# Interface variants of a minibinder against methionine–tRNA ligase

The target was the tRNA-binding domain of *Staphylococcus aureus* methionine–tRNA ligase.

Target sequence: DFDKVEIKAATIIDAEHVKKSDKLLKIQVDLDSEQRQIVSGIAKFYTPDDIIGKKVAVVTNLKPAKLMGQKSEGMILSAEKDGVLTLVSLPSAIPNGAVIK

Starting binder: SVTEEIRERAVAVARRRYGSEEVVRRLRRRVRRAIREHGTLFAVFAAIFRVAGEYEGGVSDDLVEELYEGTFDDLDEDEAENAFVNAYMEFHNQ

All structures, and all judgments of stronger, weaker or unchanged binding, were computed rather than measured.

## Helices 4 and 5 and their connecting loop

Trial 1 introduced D61Y/Y68W/M89Y. The binder's Asp61 had rested against target Lys66, its Tyr68 against target Ser21, Leu24 and Met68, and its Met89 against target Leu62 and Ala65. The variant was predicted to bind far worse than the start. It could not be placed reliably, perhaps because three enlarged side chains crowded the interface.

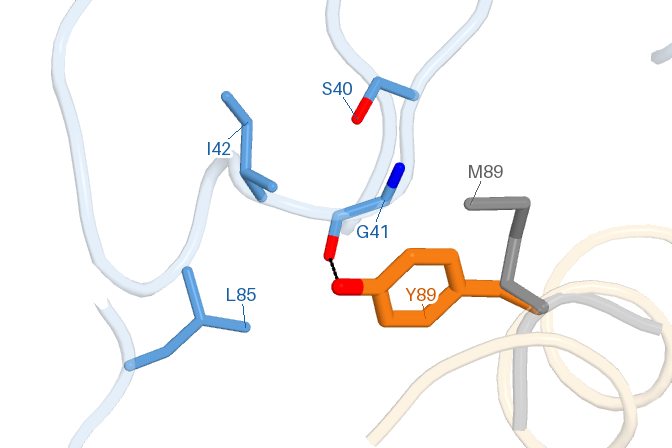
M89Y near target Ser40, Gly41, Ile42 and Leu85 (blue), with the old binder overlaid on the new pose, the old side chain gray and the new one orange. Each close-up shows one of several predicted models, with close polar atoms joined by dashes; some don't hold up in repeat predictions, and the text doesn't count them.

Trial 2 made the loop mutation D78P, replacing an aspartate that touched target Phe45 and formed a salt bridge with target Lys44. Predicted to bind better, this variant became the working design. Proline kept both neighbours without the salt bridge, so its ring may have helped by stiffening the approach to helix 5.

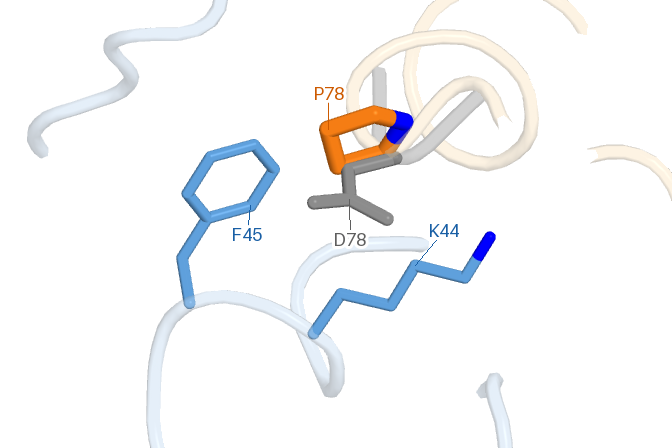
D78P beside target Lys44 and Phe45.

Trial 3 tested E79A/N82S. Binder Glu79 had contacted target Phe45 and Gly83 while lying near target Glu80; binder Asn82 had met target Gly41, Ser78 and Leu85. The pair was predicted to bind better and was carried forward. The alanine lay against target Glu80, and the serine retained the backbone hydrogen bond to target Gly41. Relief of repulsion between the glutamates was a plausible cause.

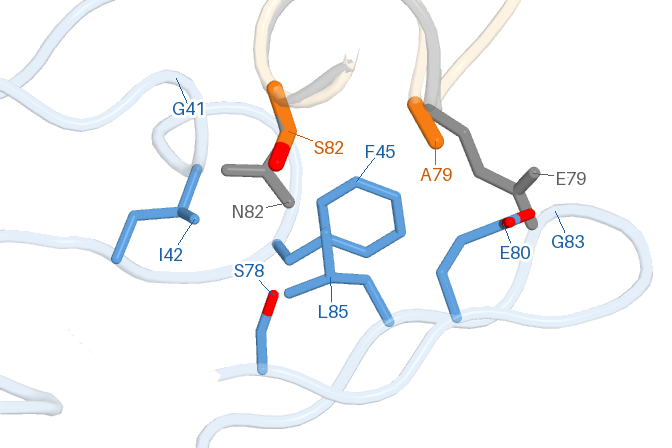
E79A/N82S among target Gly41, Phe45, Ser78, Glu80 and Leu85.

Trial 4 applied D73K/E81A/Y88F. The aspartate had lacked a steady partner, the glutamate had touched target Lys23 and Gly41 and paired with target Lys44, and the tyrosine had met target Leu67. Predicted binding improved, and all three mutations joined the working design. The salt bridge disappeared, but binder Tyr68, Phe72 and Lys73 gained hydrogen bonds to target Lys23, and the new phenylalanine also reached target Ala65. A closer fit around that target lysine may have contributed.

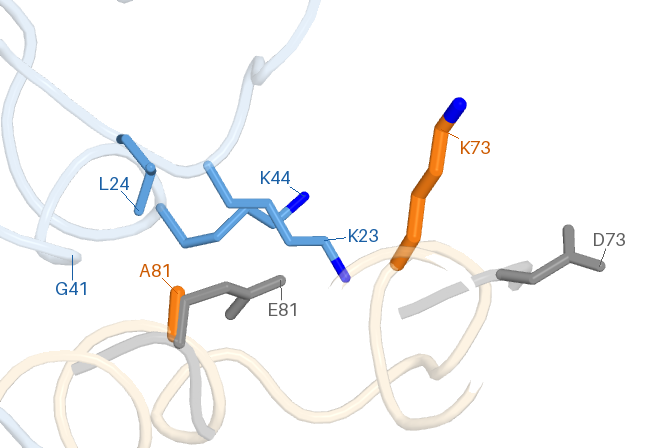
E81A and D73K with target Lys23, Leu24, Gly41 and Lys44.

## Contacts from target Gly41 to the binder's C-terminus

Trial 5 combined E65D/S82N/E90L. Binder Glu65 had touched target Met68, the serine had met target Gly41, and binder Glu90 had made no stable contact. The variant was predicted to bind about as well as the working design and was not kept. The aspartate hydrogen-bonded to target Met68, the asparagine regained its former partners and the leucine reached target Met75, apparently without net benefit.

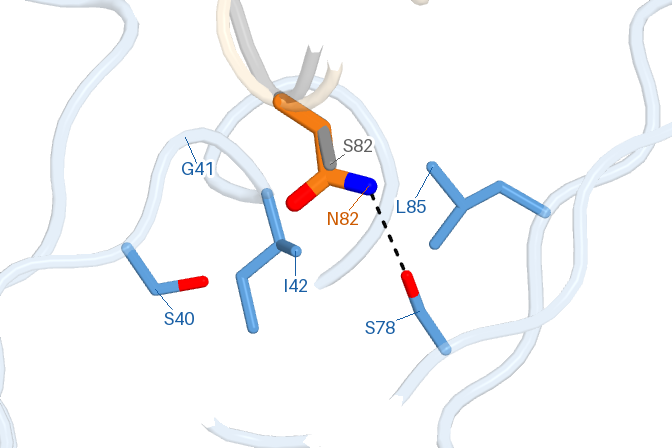
S82N near target Gly41, Ser78 and Leu85.

In trial 6, A79L/M89H/H92V replaced an alanine beside target Glu80, a methionine against target Leu62, Ala65 and Met75, and a histidine hydrogen-bonded to the backbone of target Pro64. Predicted binding scarcely moved, and the working design stood. The leucine spread onto target Phe45 and Leu85, and the new histidine hydrogen-bonded to target Ser72 and Gly74, whereas the valine only grazed the surface. Gains and losses may have cancelled.

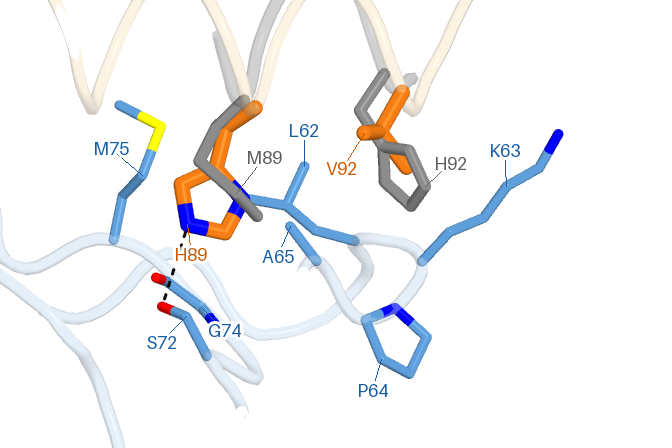
M89H and H92V with target Leu62, Pro64, Ser72, Gly74 and Met75.

Trial 7 isolated S82N, at the serine adjoining target Gly41. The reversion was predicted to bind about equally well, so serine stayed. Asparagine again added target Ser78 and Leu85, but both residues made the same backbone hydrogen bond. This pointed to E79A as the likelier source of the gain in trial 3.

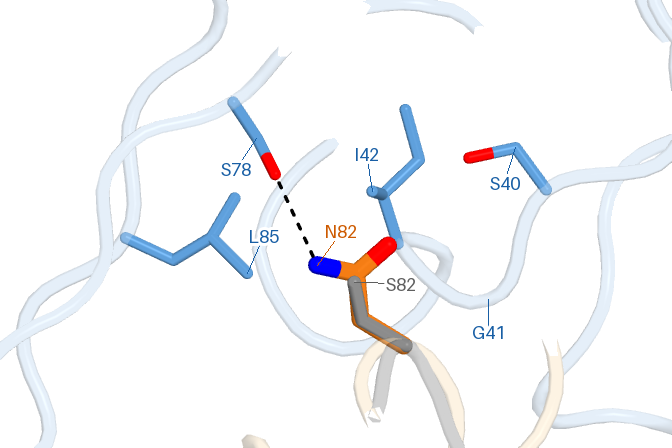
S82N alone, facing target Gly41, Ser78 and Leu85.

Trial 8 introduced Y68V/H92V/N93P. The tyrosine had sat among target Ser21, Lys23, Leu24 and Met68, while the histidine and asparagine had hydrogen-bonded to the target backbone at Pro64 and Lys63. The variant was predicted to bind much worse. No dependable arrangement emerged; since H92V had been tolerated in trial 6, the lost tyrosine ring or the proline in helix 5 seemed more likely responsible.

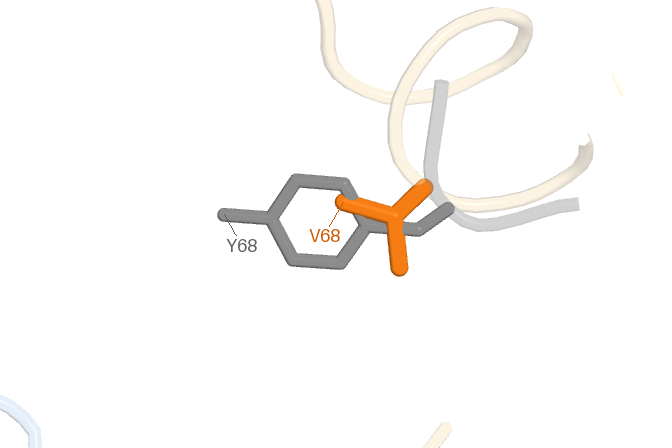
Y68V with the old binder overlaid on the new pose and no target residue near enough to draw.

## The surface around target Lys23 and its flanks

Trial 9 made the single mutation A81T, where alanine had nestled against target Lys23 and Gly41. This design was predicted to bind worse. Threonine additionally reached target Leu24, but binder Tyr68 lost that contact, and both it and binder Phe72 lost hydrogen bonds to target Lys23. The branched side chain probably disturbed a close fit.

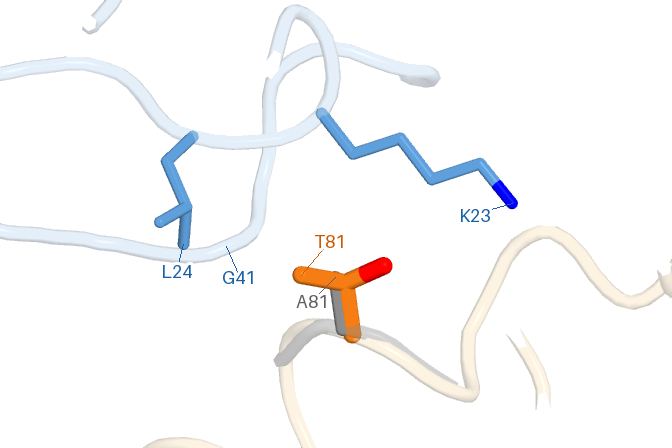
A81T against target Lys23, Leu24 and Gly41.

Trial 10 tested P78K/M89Y/N93F. The proline had lain against target Lys44 and Phe45, the methionine against target Leu62, Ala65 and Met75, and the asparagine against target Leu62 and Lys63. Predicted binding fell sharply. Lysine kept the proline's partners and tyrosine hydrogen-bonded to target Val39 and Ser72, but phenylalanine gave up the bond to target Lys63. Added bulk or a looser loop may have outweighed the new bonds.

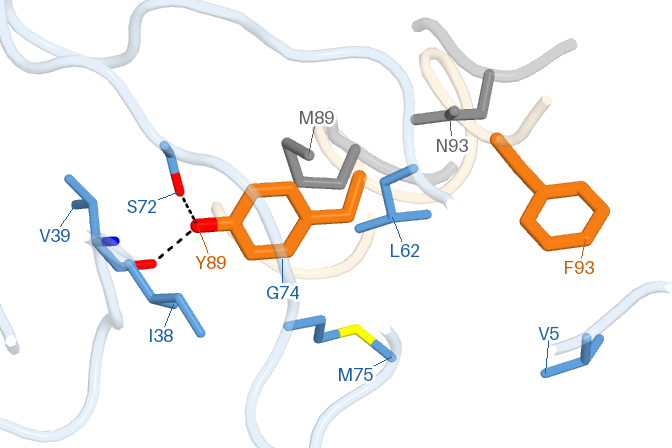
M89Y and N93F among target Val5, Val39, Leu62, Ser72 and Met75.

In trial 11, V64Y/L75E/A81I altered a valine that brushed target Leu67 and Met68, a leucine whose backbone bonded to target Lys23, and the alanine beside that lysine. The combination was predicted to bind far worse. Tyrosine touched target Leu67 and isoleucine kept the alanine's partners, but the glutamate had no lasting contact. Crowding at binder position 81 would fit trial 9, although it was not isolated here.

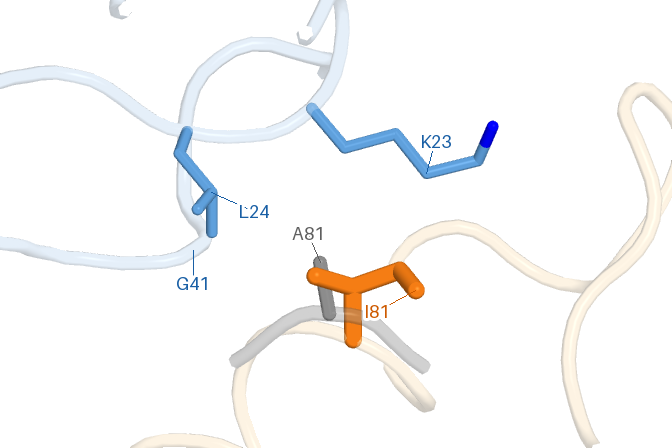
A81I beside target Lys23, Leu24 and Gly41.

Trial 12 applied P78Y/A79R to the proline on target Lys44 and Phe45 and the alanine on target Glu80. Much worse binding was predicted, even though arginine formed a salt bridge with target Glu80 and tyrosine hydrogen-bonded to target Asp22. Binder Tyr68 lost contacts with target Lys23 and Leu24, suggesting that larger residues at this junction shifted helix 4.

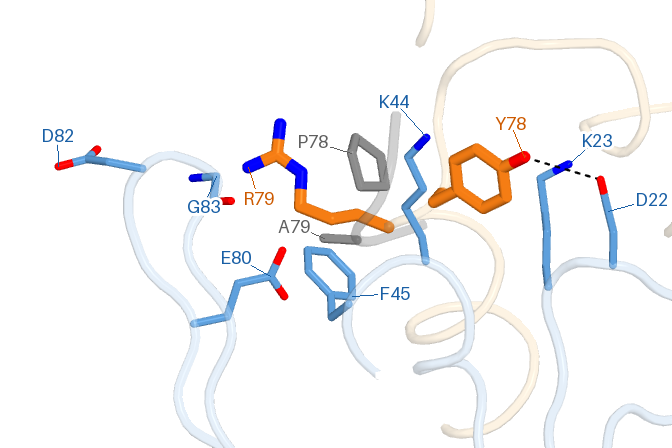
P78Y/A79R with target Asp22, Lys23, Lys44, Phe45 and Glu80.

## The aromatic residues and the target's Ala65–Leu67 strand

Trial 13 combined F72V/S82N/H92Y, at residues that had contacted target Lys23, Gly41 and Lys63–Ala65, respectively. The variant was predicted to bind about as well as the working design, which was retained. Valine preserved the hydrogen bond to target Lys23 and tyrosine the one to target Pro64, which may explain the tolerance.

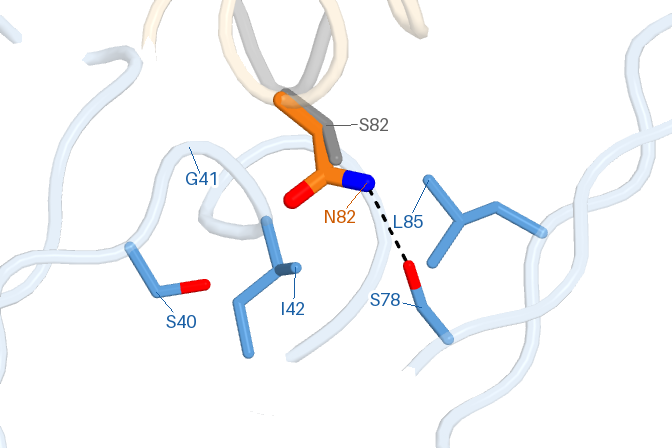
S82N with target Ser40, Gly41, Ser78 and Leu85.

Trial 14, Y68S/F88V, replaced the tyrosine lying on target Ser21, Leu24 and Met68 and the phenylalanine on target Ala65 and Leu67. The result was predicted to bind far worse. Its position on the target was uncertain, plausibly because each helix had lost a broad packing surface.

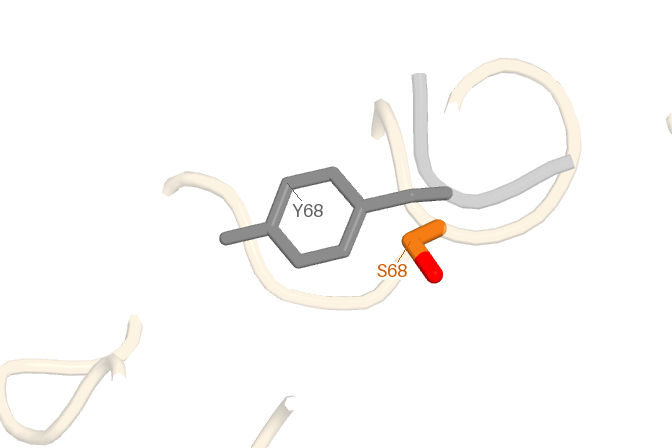
Y68S with the old binder superposed on the new pose and no target residue within drawing distance.

Trial 15 introduced V59I/K73E/H92K. The valine had no regular partner, the lysine's backbone had bonded to target Lys23, and the histidine had lain along target Lys63–Ala65. Predicted binding was essentially unchanged, and the mutations were dropped. Isoleucine remained unengaged, glutamate kept the backbone bond, and the new lysine touched only target Ala65. The histidine's hydrogen bond therefore seemed dispensable.

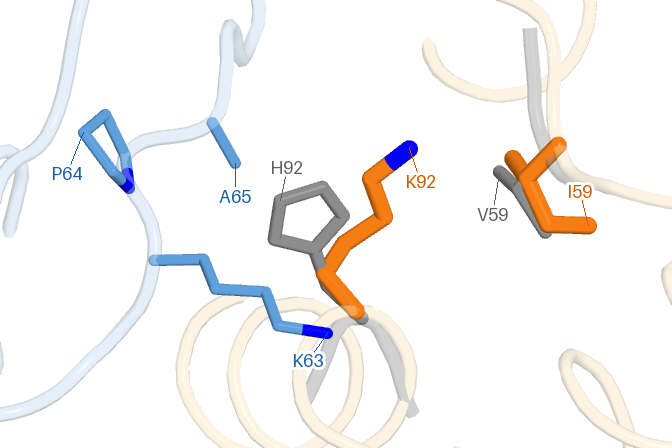
H92K and V59I, shown with target Lys63, Pro64 and Ala65.

Trial 16 tested K73E/F88Y, changing the same loop lysine and the phenylalanine against target Ala65 and Leu67. It too was predicted to bind about equally well and was not adopted. The backbone bond survived the charge reversal, and tyrosine still covered target Leu67. This tolerance suggested, without establishing, that E81A had mattered most in trial 4.

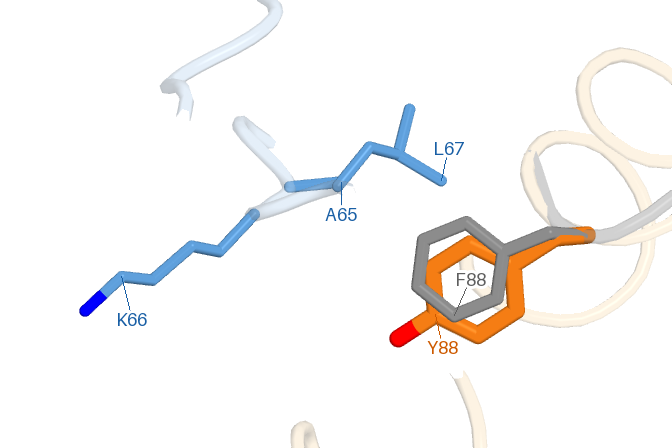
F88Y beside target Ala65, Lys66 and Leu67.

Trial 17 made V85F, where valine had only skimmed target Leu24, Val39, Gly41 and Leu67. The mutant was predicted to bind worse. Phenylalanine pressed against target Leu24, Leu67 and Met68, while binder Tyr68 lost target Leu24, and two hydrogen bonds to target Lys23 disappeared. The two rings probably competed for the same patch.

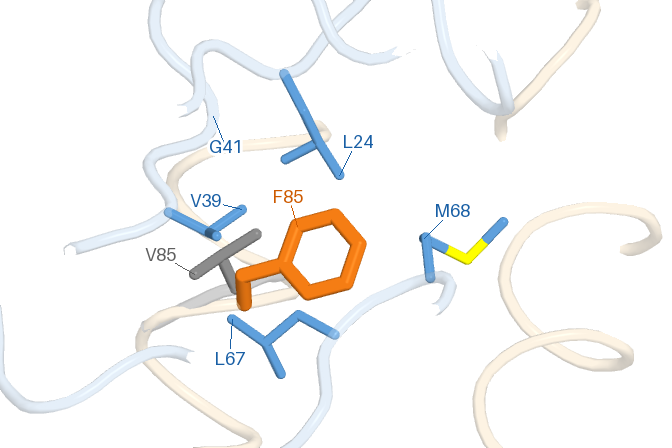
V85F among target Leu24, Val39, Gly41, Leu67 and Met68.

## The interface as a whole

The best design was that of trial 4, carrying D73K/D78P/E79A/E81A/N82S/Y88F. It was predicted to bind far better than the start, with a confidently modelled interface.

Final binder: SVTEEIRERAVAVARRRYGSEEVVRRLRRRVRRAIREHGTLFAVFAAIFRVAGEYEGGVSDDLVEELYEGTFKDLDEPAAASAFVNAFMEFHNQ

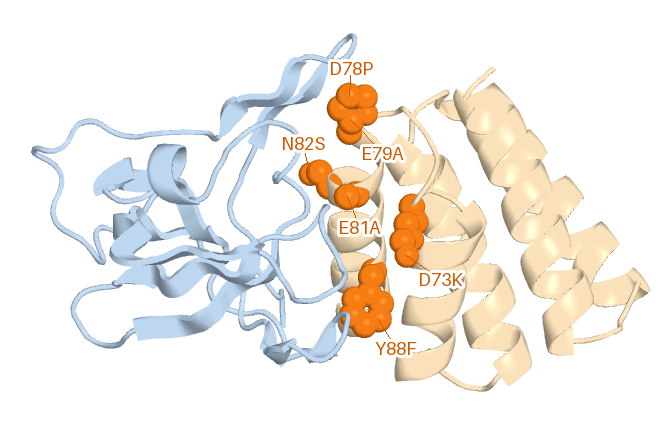
The final complex, with the target pale blue, the binder pale orange and side chains differing from the start as orange spheres.

The predictions favored a binder that covered target Leu24, Met68 and Leu67 with tyrosine at position 68 and phenylalanine or tyrosine at 88, and held target Lys23 through its backbone at 72, 73 and 75. At the start of helix 5 they favored compact binder residues: proline at 78, alanine at 79 opposite target Glu80, alanine at 81, and serine or asparagine at 82 against target Gly41. Binder Met89 and Asn93 completed the interface at target Leu62 and Lys63, although neither was varied alone, while binder positions 73 and 92 accepted varied side chains.

The clearest mutations to avoid were threonine at binder position 81 and phenylalanine at 85. Combinations that replaced binder Tyr68, Pro78 or Asn93, or put tyrosine at 89, were also predicted to bind far worse. Overall, the predictions favored a close fit over extra bulk or additional salt bridges.